# Interface mutations in a nanobody designed against a DUF4332 protein

The target was a DUF4332 domain-containing protein from an unclassified Methanobacterium.

Target sequence, possibly a single domain of the protein: MSRNKKEPIDKLNNIGIKNTLHLFNRVKTPDDRNEVASETGLSNDEIMRLTKFCDLSRVKWMGPIFARLFLESKADTVEKLSESNPEILYEKLVEINNSKGYTKAKFVENDVRLCVNIAKMVPNVIKY

Starting nanobody, numbered sequentially along the chain: QVQLVESGGGVVQTGDSLMLSCTVSGHISSDAIMGWFRQTPRKQREFVAAINRRGDATIYGNSVKGRFTVSRDNAKNMVYLRMNSLKPEDTAVYFCAVVNYEESYEEWYEPEVYWGQGTQVTVSS

The two are predicted to dock like this:
């Protein structure tokens, strides 16, 4: 999430959500997310983006920039990522990164293929 | 706290086989992913292989597929890498790695990630 949108972080902090684990434990189900929205005044869309980022960040061993890139693509949950065609997804992520400049680091299709394959092993704990 | 200790490295010849072992000390969940990476001085750490703790899914890096086999023994808390048809290009320090998908308030950001200290494998021409 952009540093320029600091208001969501402050609202989460006000109810004791200070880190990704706190957030993850509060957004696992639709009812959980509705409660957080009610308590913070954040929109459902804002909560959903945060939920998806927490979800995608669970795909480990790859750099954290991949969770950000996936969030901007159609593969914006671990389940969707696990079902993705790595070649097609790779081409889309290159397009996204060329447009927005999320990273200067070079990545290749095999990096994306690894993320997809790891995602198949990550437990599905978020109920959307 | 989880600790990972690799063993079984050494100097072998092209075409030889070698088995690496990783002892996992401490508790890891049934959802943990266990695997192997390798590092040469000139390159970034390269993914080699992974297996989930249930043992029903494996991933292999392109350069080792068909030659290496990852396995585990949950009763002994061990992860193995059987390396066949070794080539000089396989020369590296091999690291055991674990991602523990247990929820833990002490590791509040993310699932816990652990790395071993590495074991050297050298494949002579």
């Amino acid at each position: 999430m952009s540093r320029n949108k600091k208001e969501p972080i402050d609202k989460l902090n006000n109810i004791g959500i200070k880190n990704t684990l706190h957030l993850f434990n509060r957004v696992k189900t639709p009812d959980d997310r509705n409660e957080v929205a009610s308590e913070t005044g954040l929109s459902n869309d804002e909560i959903m983006r945060l939920t998806k980022f927490c979800d995608l960040s669970r795909v480990k061993w790859m750099g954290p920039i991949f969770a950000r890139l996936f969030l901007e693509s159609k593969a914006d949950t671990v389940e969707k990522l696990s079902e993705s065609n790595p070649e097609i997804l790779y081409e889309k992520l290159v397009e996204i990164n060329n447009s927005k400049g999320y990273t200067k680091a070079k990545f290749v299709e095999n990096d994306v293929r690894l993320c997809v394959n790891i995602a198949k092993m990550v437990p599905n704990v978020i109920k959307y | 706290q989880v600790q990972l200790v690799e063993s079984g490295g050494g100097v072998v010849q092209t075409g030889d086989s070698l088995m690496l072992s990783c002892t996992v000390s401490g508790h890891i969940s049934s959802d943990a992913i266990m695997g192997w990476f390798r590092q040469t001085p000139r390159k970034q750490r390269e993914f080699v292989a992974a297996i989930n703790r249930r043992g029903d899914a494996t991933i292999y890096g392109n350069s080792v597929k068909g030659r290496f086999t990852v396995s585990r023994d949950n009763a002994k808390n061990m992860v193995y890498l059987r390396m066949n048809s070794l080539k000089p290009e396989d020369t590296a320090v091999y690291f055991c790695a674990v991602v523990n998908y247990e929820e833990s308030y002490e590791e509040w950001y993310e699932p816990e990630v652990y790395w071993g200290q590495g074991t050297q494998v050298t494949v002579s021409s």

All structures and judgements of binding described here were predicted by computation, and none was measured.

## CDR3 and CDR2 contacts

The first mutant carried Tyr101Ile in the binder's CDR3, where the tyrosine had hydrogen-bonded to the backbone of target Arg58 and rested against target Val122 and Pro123. The result was a large predicted loss, and the starting design remained the parent. No reliable complex emerged, plausibly because isoleucine has neither the reach of the ring nor its hydroxyl.

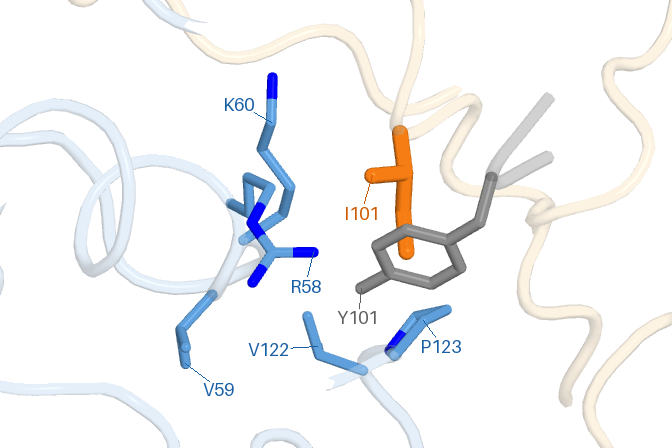
Tyr101Ile beside target Arg58, Val122 and Pro123, with the old side chain in gray, the new one in orange and target residues in blue. Each close-up shows one of several predicted models, with close polar atoms joined by dashes; the discussion ignores those that don't recur across predictions.

Val99Trp and Trp108Ile were combined in CDR3. The valine had touched target Lys60 and Trp61, and the tryptophan target Leu21. By the model, this mutant was far less likely to bind, and it could not be placed with confidence. Crowding at position 99 or loss of aromatic surface at 108 could have been responsible.

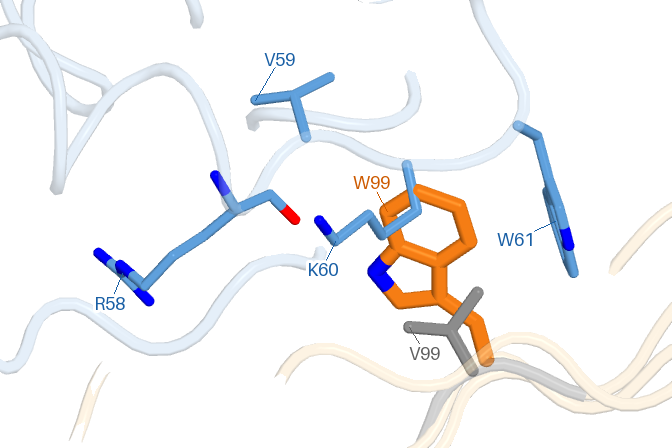
Val99Trp, overlaid on the parent's pose, near target Lys60 and Trp61.

In CDR2, Ala50Met lengthened a side chain that lay against target Trp61. Predicted binding was much weaker. The model found no convincing arrangement, which suggested that there was little spare room beside the target's indole ring.

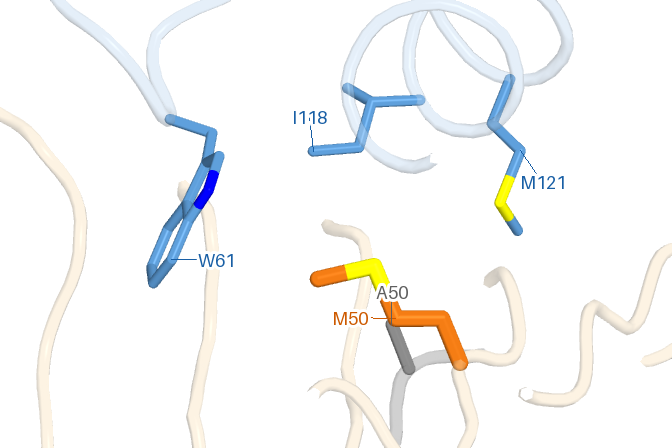
Ala50Met with target Trp61, Ile118 and Met121.

Trp108Tyr exchanged one aromatic residue for another at the CDR3 contact with target Leu21. It was predicted to be helpful, and this mutant became the parent. The tyrosine kept that contact and added target Phe24 and Arg58, while its backbone hydrogen-bonded to target Asn25. The smaller ring probably let the loop settle more closely against these helical residues.

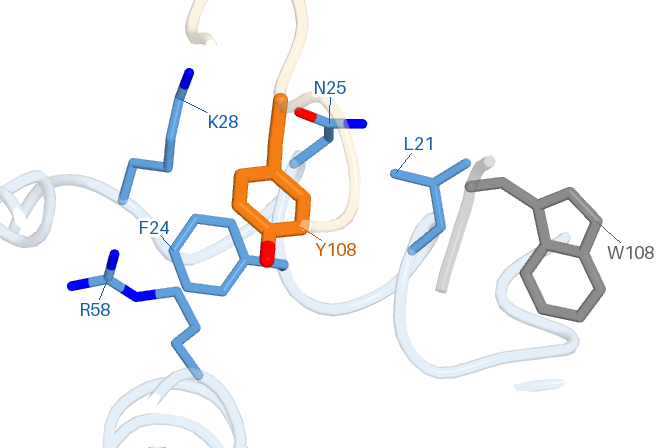
Trp108Tyr, with the earlier binder overlaid on the new pose, among target Leu21, Phe24, Asn25 and Arg58.

## Around target Met121, Trp61 and Pro123

Thr58Pro altered a CDR2 residue that only grazed target Met121. A large predicted loss followed, so the Trp108Tyr parent was retained. The proline made no consistent contact, and binder Asn52 and Ala57 both came away from Met121. Proline restricts the backbone and lacks an amide hydrogen, so it may have distorted the segment that positioned these neighbours.

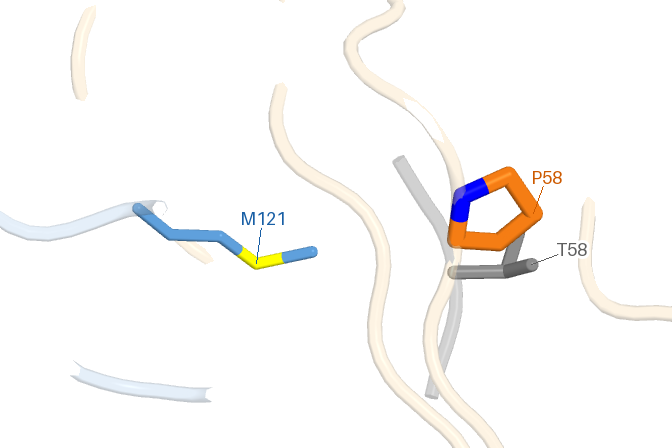
Thr58Pro next to target Met121.

At the base of CDR3, Ala97Val enlarged another residue touching target Trp61. The model rated this mutant much less likely to bind. Valine still met Trp61, but binder Ile33 lost that ring and binder Ala57 lost target Met121. Binder Tyr108 also moved from target Leu21 to Val125, while binder Tyr109 reached target Thr20 and Leu21. The extra bulk seemed to be accommodated only by disturbing the surrounding fit.

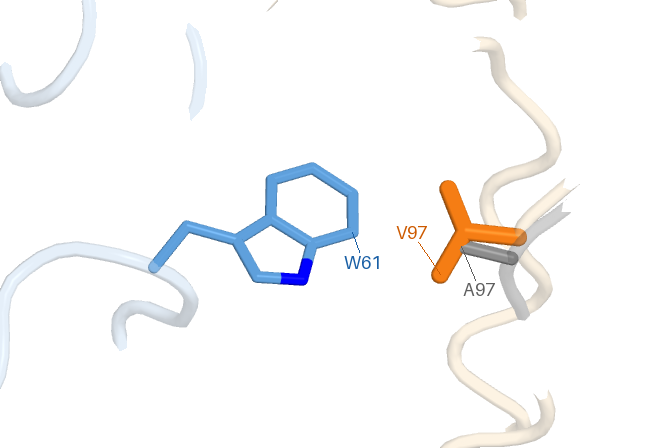
Ala97Val against target Trp61.

Tyr101Gln put a flexible amide in place of the binder ring that contacted target Val122 and Pro123 and bonded to the Arg58 backbone. It was predicted to be very harmful. No dependable binding mode was found, suggesting that hydrogen-bonding capacity alone could not stand in for tyrosine.

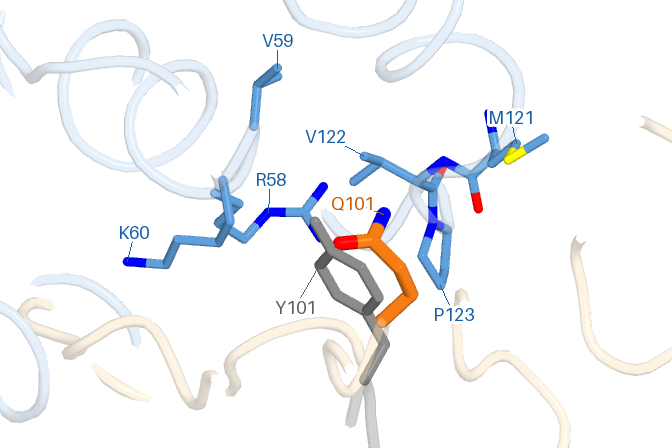
Tyr101Gln, superimposed on the parent's pose, near target Arg58, Val122 and Pro123.

Tyr101Val replaced the same tyrosine, between target Arg58, Val122 and Pro123, with a short hydrophobic residue. Predicted binding was far weaker, and the binder's placement was uncertain. Like isoleucine, valine probably could not span the distance between the nonpolar surface and the backbone partner.

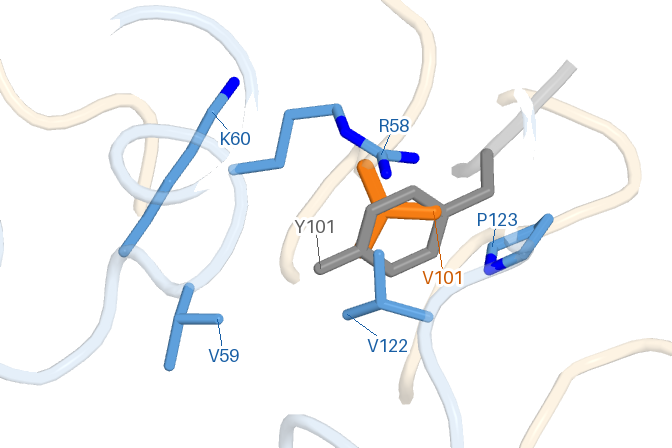
Tyr101Val with target Arg58, Val122 and Pro123.

Ile59Phe was paired with Tyr101Met. In CDR2, Ile59 had lain against target Asn117, Ile118 and Met121, while Tyr101 had linked target Arg58, Val122 and Pro123. The pair gave a large predicted loss and no trustworthy complex. Removing the tyrosine could have sufficed, given the single mutants, so the effect of Phe59 remained unknown.

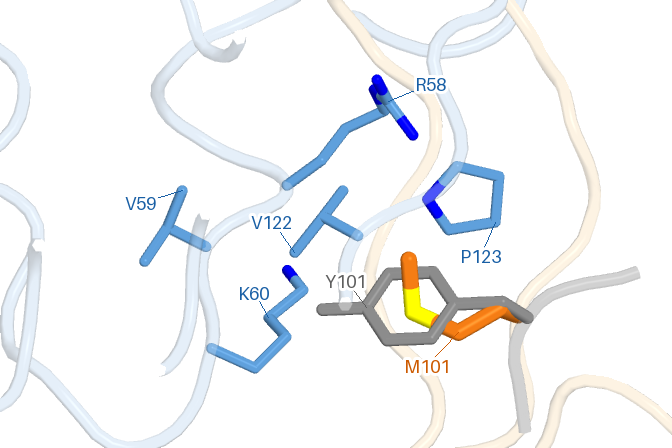
Tyr101Met, overlaid on the parent's pose, beside target Arg58, Val122 and Pro123.

## Target Lys60, Trp61 and the flanking helices

Val99Lys introduced a charge where the binder touched target Lys60 and Trp61. It came with Tyr108Trp, which reverted the residue contacting target Leu21, Phe24, Asn25 and Arg58. Together they were predicted to be strongly harmful, and the model settled on no clear pose. Since the starting design had formed a modelled interface with Trp108, the lysine was the likelier cause, perhaps through burial of its charge beside Lys60.

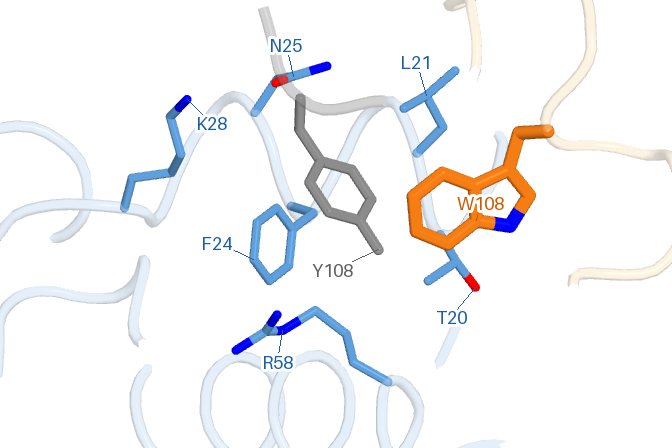
Tyr108Trp, superimposed on the parent's pose, among target Leu21, Phe24, Asn25 and Arg58.

Ile59Gln placed a polar side chain at the CDR2 contact with target Asn117, Ile118 and Met121. This mutant was far less likely to bind, by the model. Glutamine retained only Asn117. Binder Phe47 and Pro111 also lost target Trp61 and Arg58, respectively, and the hydrogen bond from binder Asn62 to target Asn110 disappeared. The nonpolar face of this helix apparently needed a hydrophobic partner.

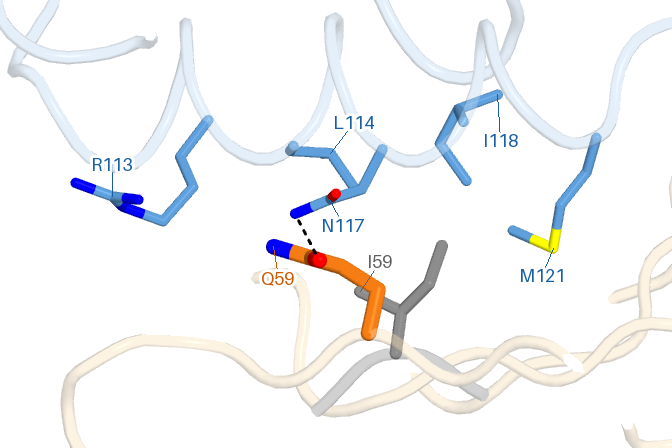
Ile59Gln beside target Asn117, Ile118 and Met121.

Gly35Leu added a side chain in CDR1 at a position in faint contact with target Trp61, and the accompanying Tyr108Leu removed the ring lying against target Leu21, Phe24 and Arg58. Predicted binding fell sharply. Leu35 reached Trp61, but binder Ile33, Phe47 and Ala97 all lost it, as though the leucine had wedged them away. Leu108 met target Phe24, Pro123 and Val125. New contacts elsewhere, including a hydrogen bond from binder Tyr109 to target Thr20, did not compensate, and the two mutations' effects could not be separated.

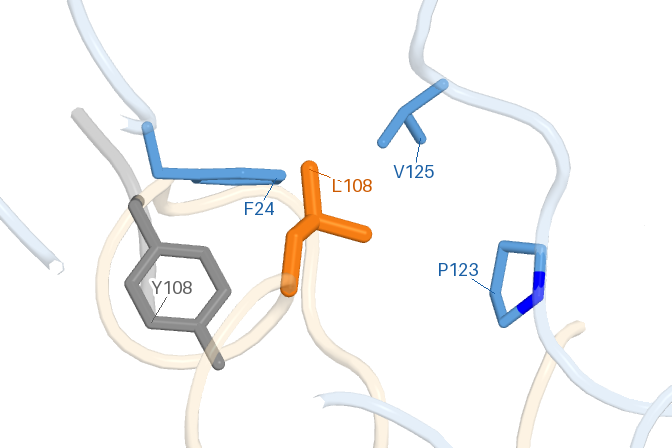
Tyr108Leu, with the parent overlaid on the new pose, near target Phe24, Pro123 and Val125.

Ala50Met was then made in the Tyr108 parent, again replacing the alanine beside target Trp61. The predicted loss was large. This time methionine contacted target Trp61 and Met121, but binder Ile33 and Phe47 parted from Trp61. Binder Tyr108 left target Leu21, and Tyr109 moved onto that residue and target Thr20 and Phe24. As at position 97, a larger side chain appeared to displace the other partners of Trp61.

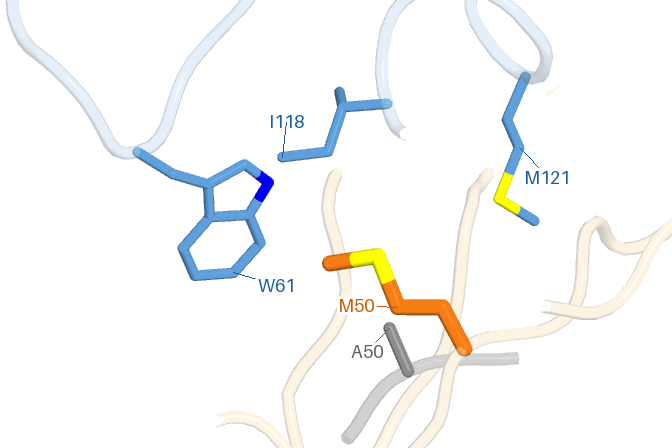
Ala50Met among target Trp61, Ile118 and Met121.

Val99Pro and Glu107Asp changed two CDR3 residues, the first touching target Lys60 and Trp61 and the second just brushing target Asn25 and Lys28. The combination was predicted to be very harmful. Proline kept only Trp61, aspartate had no stable partner, and the binder shifted. Its Glu102 and Glu103 formed backbone hydrogen bonds with target Asn19 and Thr20, but Tyr101 lost its bond to target Arg58, and binder Phe47 and Ala97 left Trp61. Proline may have redirected the loop, although it was not tested alone.

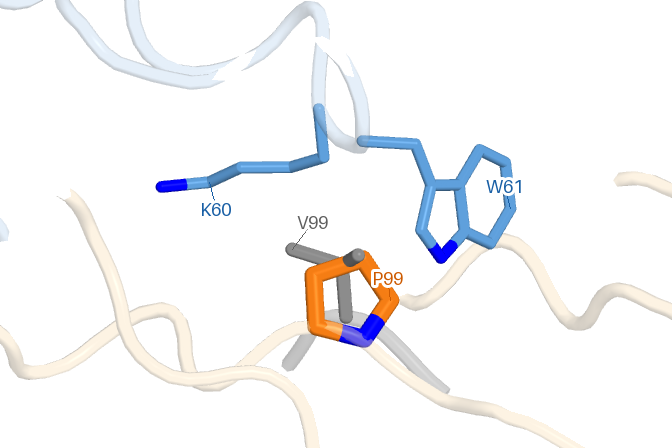
Val99Pro, with the parent superimposed on the new pose, beside target Lys60 and Trp61.

Val99Tyr was a single mutation at the same binder contact with target Lys60 and Trp61. Predicted binding was much weaker, with no credible docked arrangement. Taken with the tryptophan, lysine and proline mutants, this suggested a site suited to a compact, nonpolar residue with an ordinary backbone.

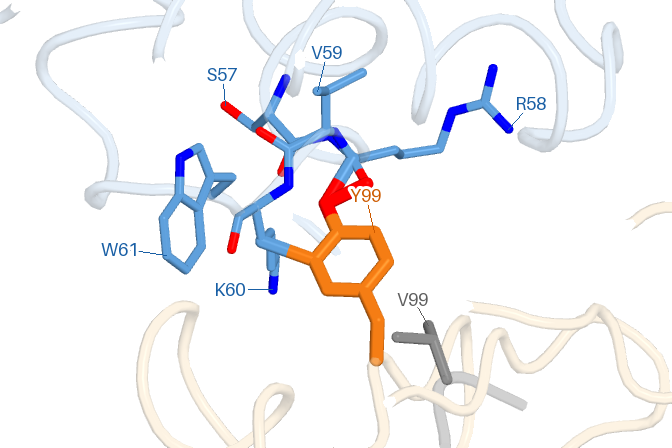
Val99Tyr near target Arg58, Lys60 and Trp61.

## The target surfaces at Leu21 and Met121

Ile33Val trimmed a CDR1 residue touching target Trp61 and Met121, while Tyr108Ala removed the ring that met target Leu21, Phe24 and Arg58. The model made this mutant far less likely to bind. Val33 kept both partners, whereas Ala108 had no lasting contact and binder Ala57 lost Met121. This pattern pointed to the missing ring, without excluding a cost from the shorter residue at 33.

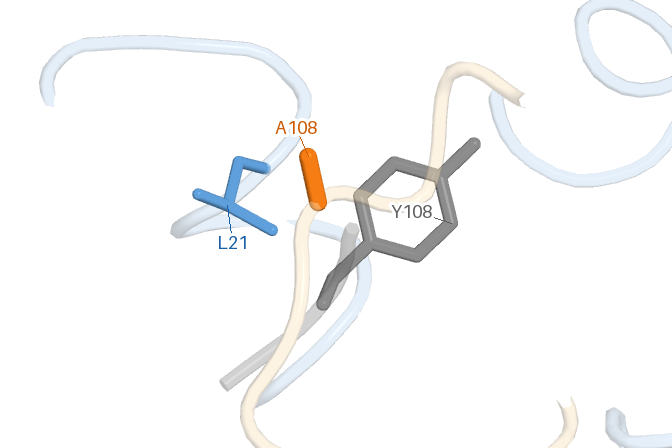
Tyr108Ala, with the parent overlaid on the new pose, near target Leu21.

Ile59His was combined with Glu103Tyr in CDR3. The isoleucine had contacted target Asn117, Ile118 and Met121, and the glutamate target Val125. A large predicted loss resulted. Tyr103 touched target Pro123 as well as Val125, but His59 kept only Asn117, and binder Tyr108 lost target Leu21. The resemblance to Ile59Gln suggested that polarity at 59 was again unfavourable, though Tyr103 may have contributed.

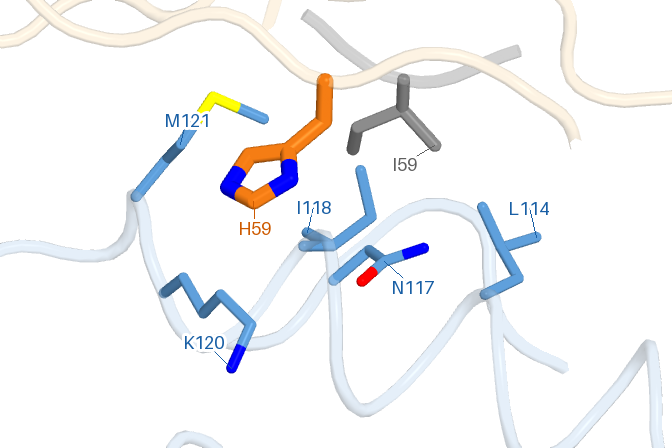
Ile59His with target Asn117, Ile118 and Met121.

Ile51Leu altered a CDR2 residue in marginal contact with target Met121, and Glu110Phe, made alongside it, replaced a CDR3 glutamate that formed a salt bridge with target Lys60. The pair brought a predicted gain, and both mutations were kept. Leu51 remained peripheral, whereas Phe110 lay against target Thr20, Leu21 and Phe24. Binder Tyr108 gave up target Leu21, Phe24 and Asn25, while the backbone of binder Glu106 bonded to Asn25, binder Glu107 met Leu21 and binder Tyr109 reached target Pro123. Covering the largely hydrophobic patch with a phenyl ring may have outweighed the lost salt bridge, but neither mutation was tested alone.

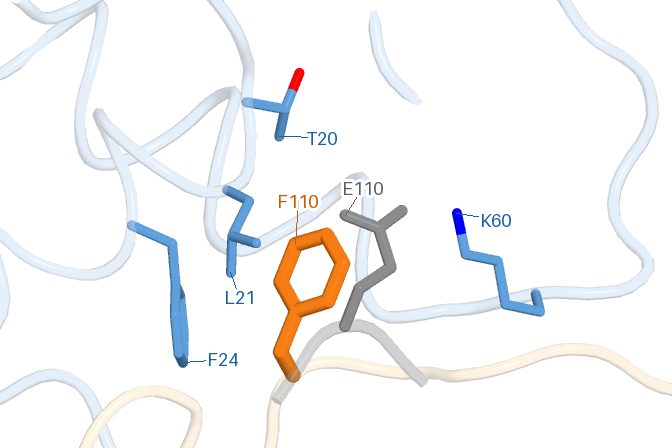
Glu110Phe with target Thr20, Leu21, Phe24 and Lys60.

## The interface as a whole

The best design carried Ile51Leu, Trp108Tyr and Glu110Phe. Its predicted binding was far stronger than that of the starting nanobody, and its interface was modelled with confidence.

Its sequence was: QVQLVESGGGVVQTGDSLMLSCTVSGHISSDAIMGWFRQTPRKQREFVAALNRRGDATIYGNSVKGRFTVSRDNAKNMVYLRMNSLKPEDTAVYFCAVVNYEESYEEYYFPEVYWGQGTQVTVSS

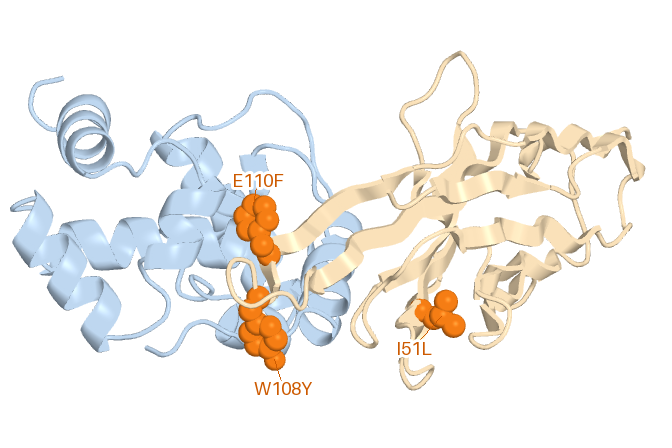
The whole final complex, with the target in pale blue, the binder in pale orange and side chains that differ from the start as orange spheres.

The predictions favoured a close hydrophobic enclosure of target Trp61, formed by binder Ile33, Phe37, Phe47, Ala50, Ala97, Val99 and Trp115. Alanine was preferred at 50 and 97 and valine at 99. Added bulk at these positions was disfavoured, as were double mutants containing Leu35, Lys99 or Pro99.

Beyond that enclosure, the model favoured an aliphatic Ile59 against target Ile118 and Met121, and disfavoured polar replacements there or a proline at binder position 58. It also preferred Tyr101 to every replacement tried, probably because tyrosine could both cover target Val122 and Pro123 and bond to the backbone of target Arg58.

Both predicted gains involved the target patch at Leu21 and Phe24. An aromatic ring from CDR3 covered it in each case, first Tyr108 and then Phe110, with Tyr108 ending beside target Val125. The predictions thus favoured a binder that offered this patch an aromatic partner while preserving Ile59, Tyr101 and the small residues around target Trp61.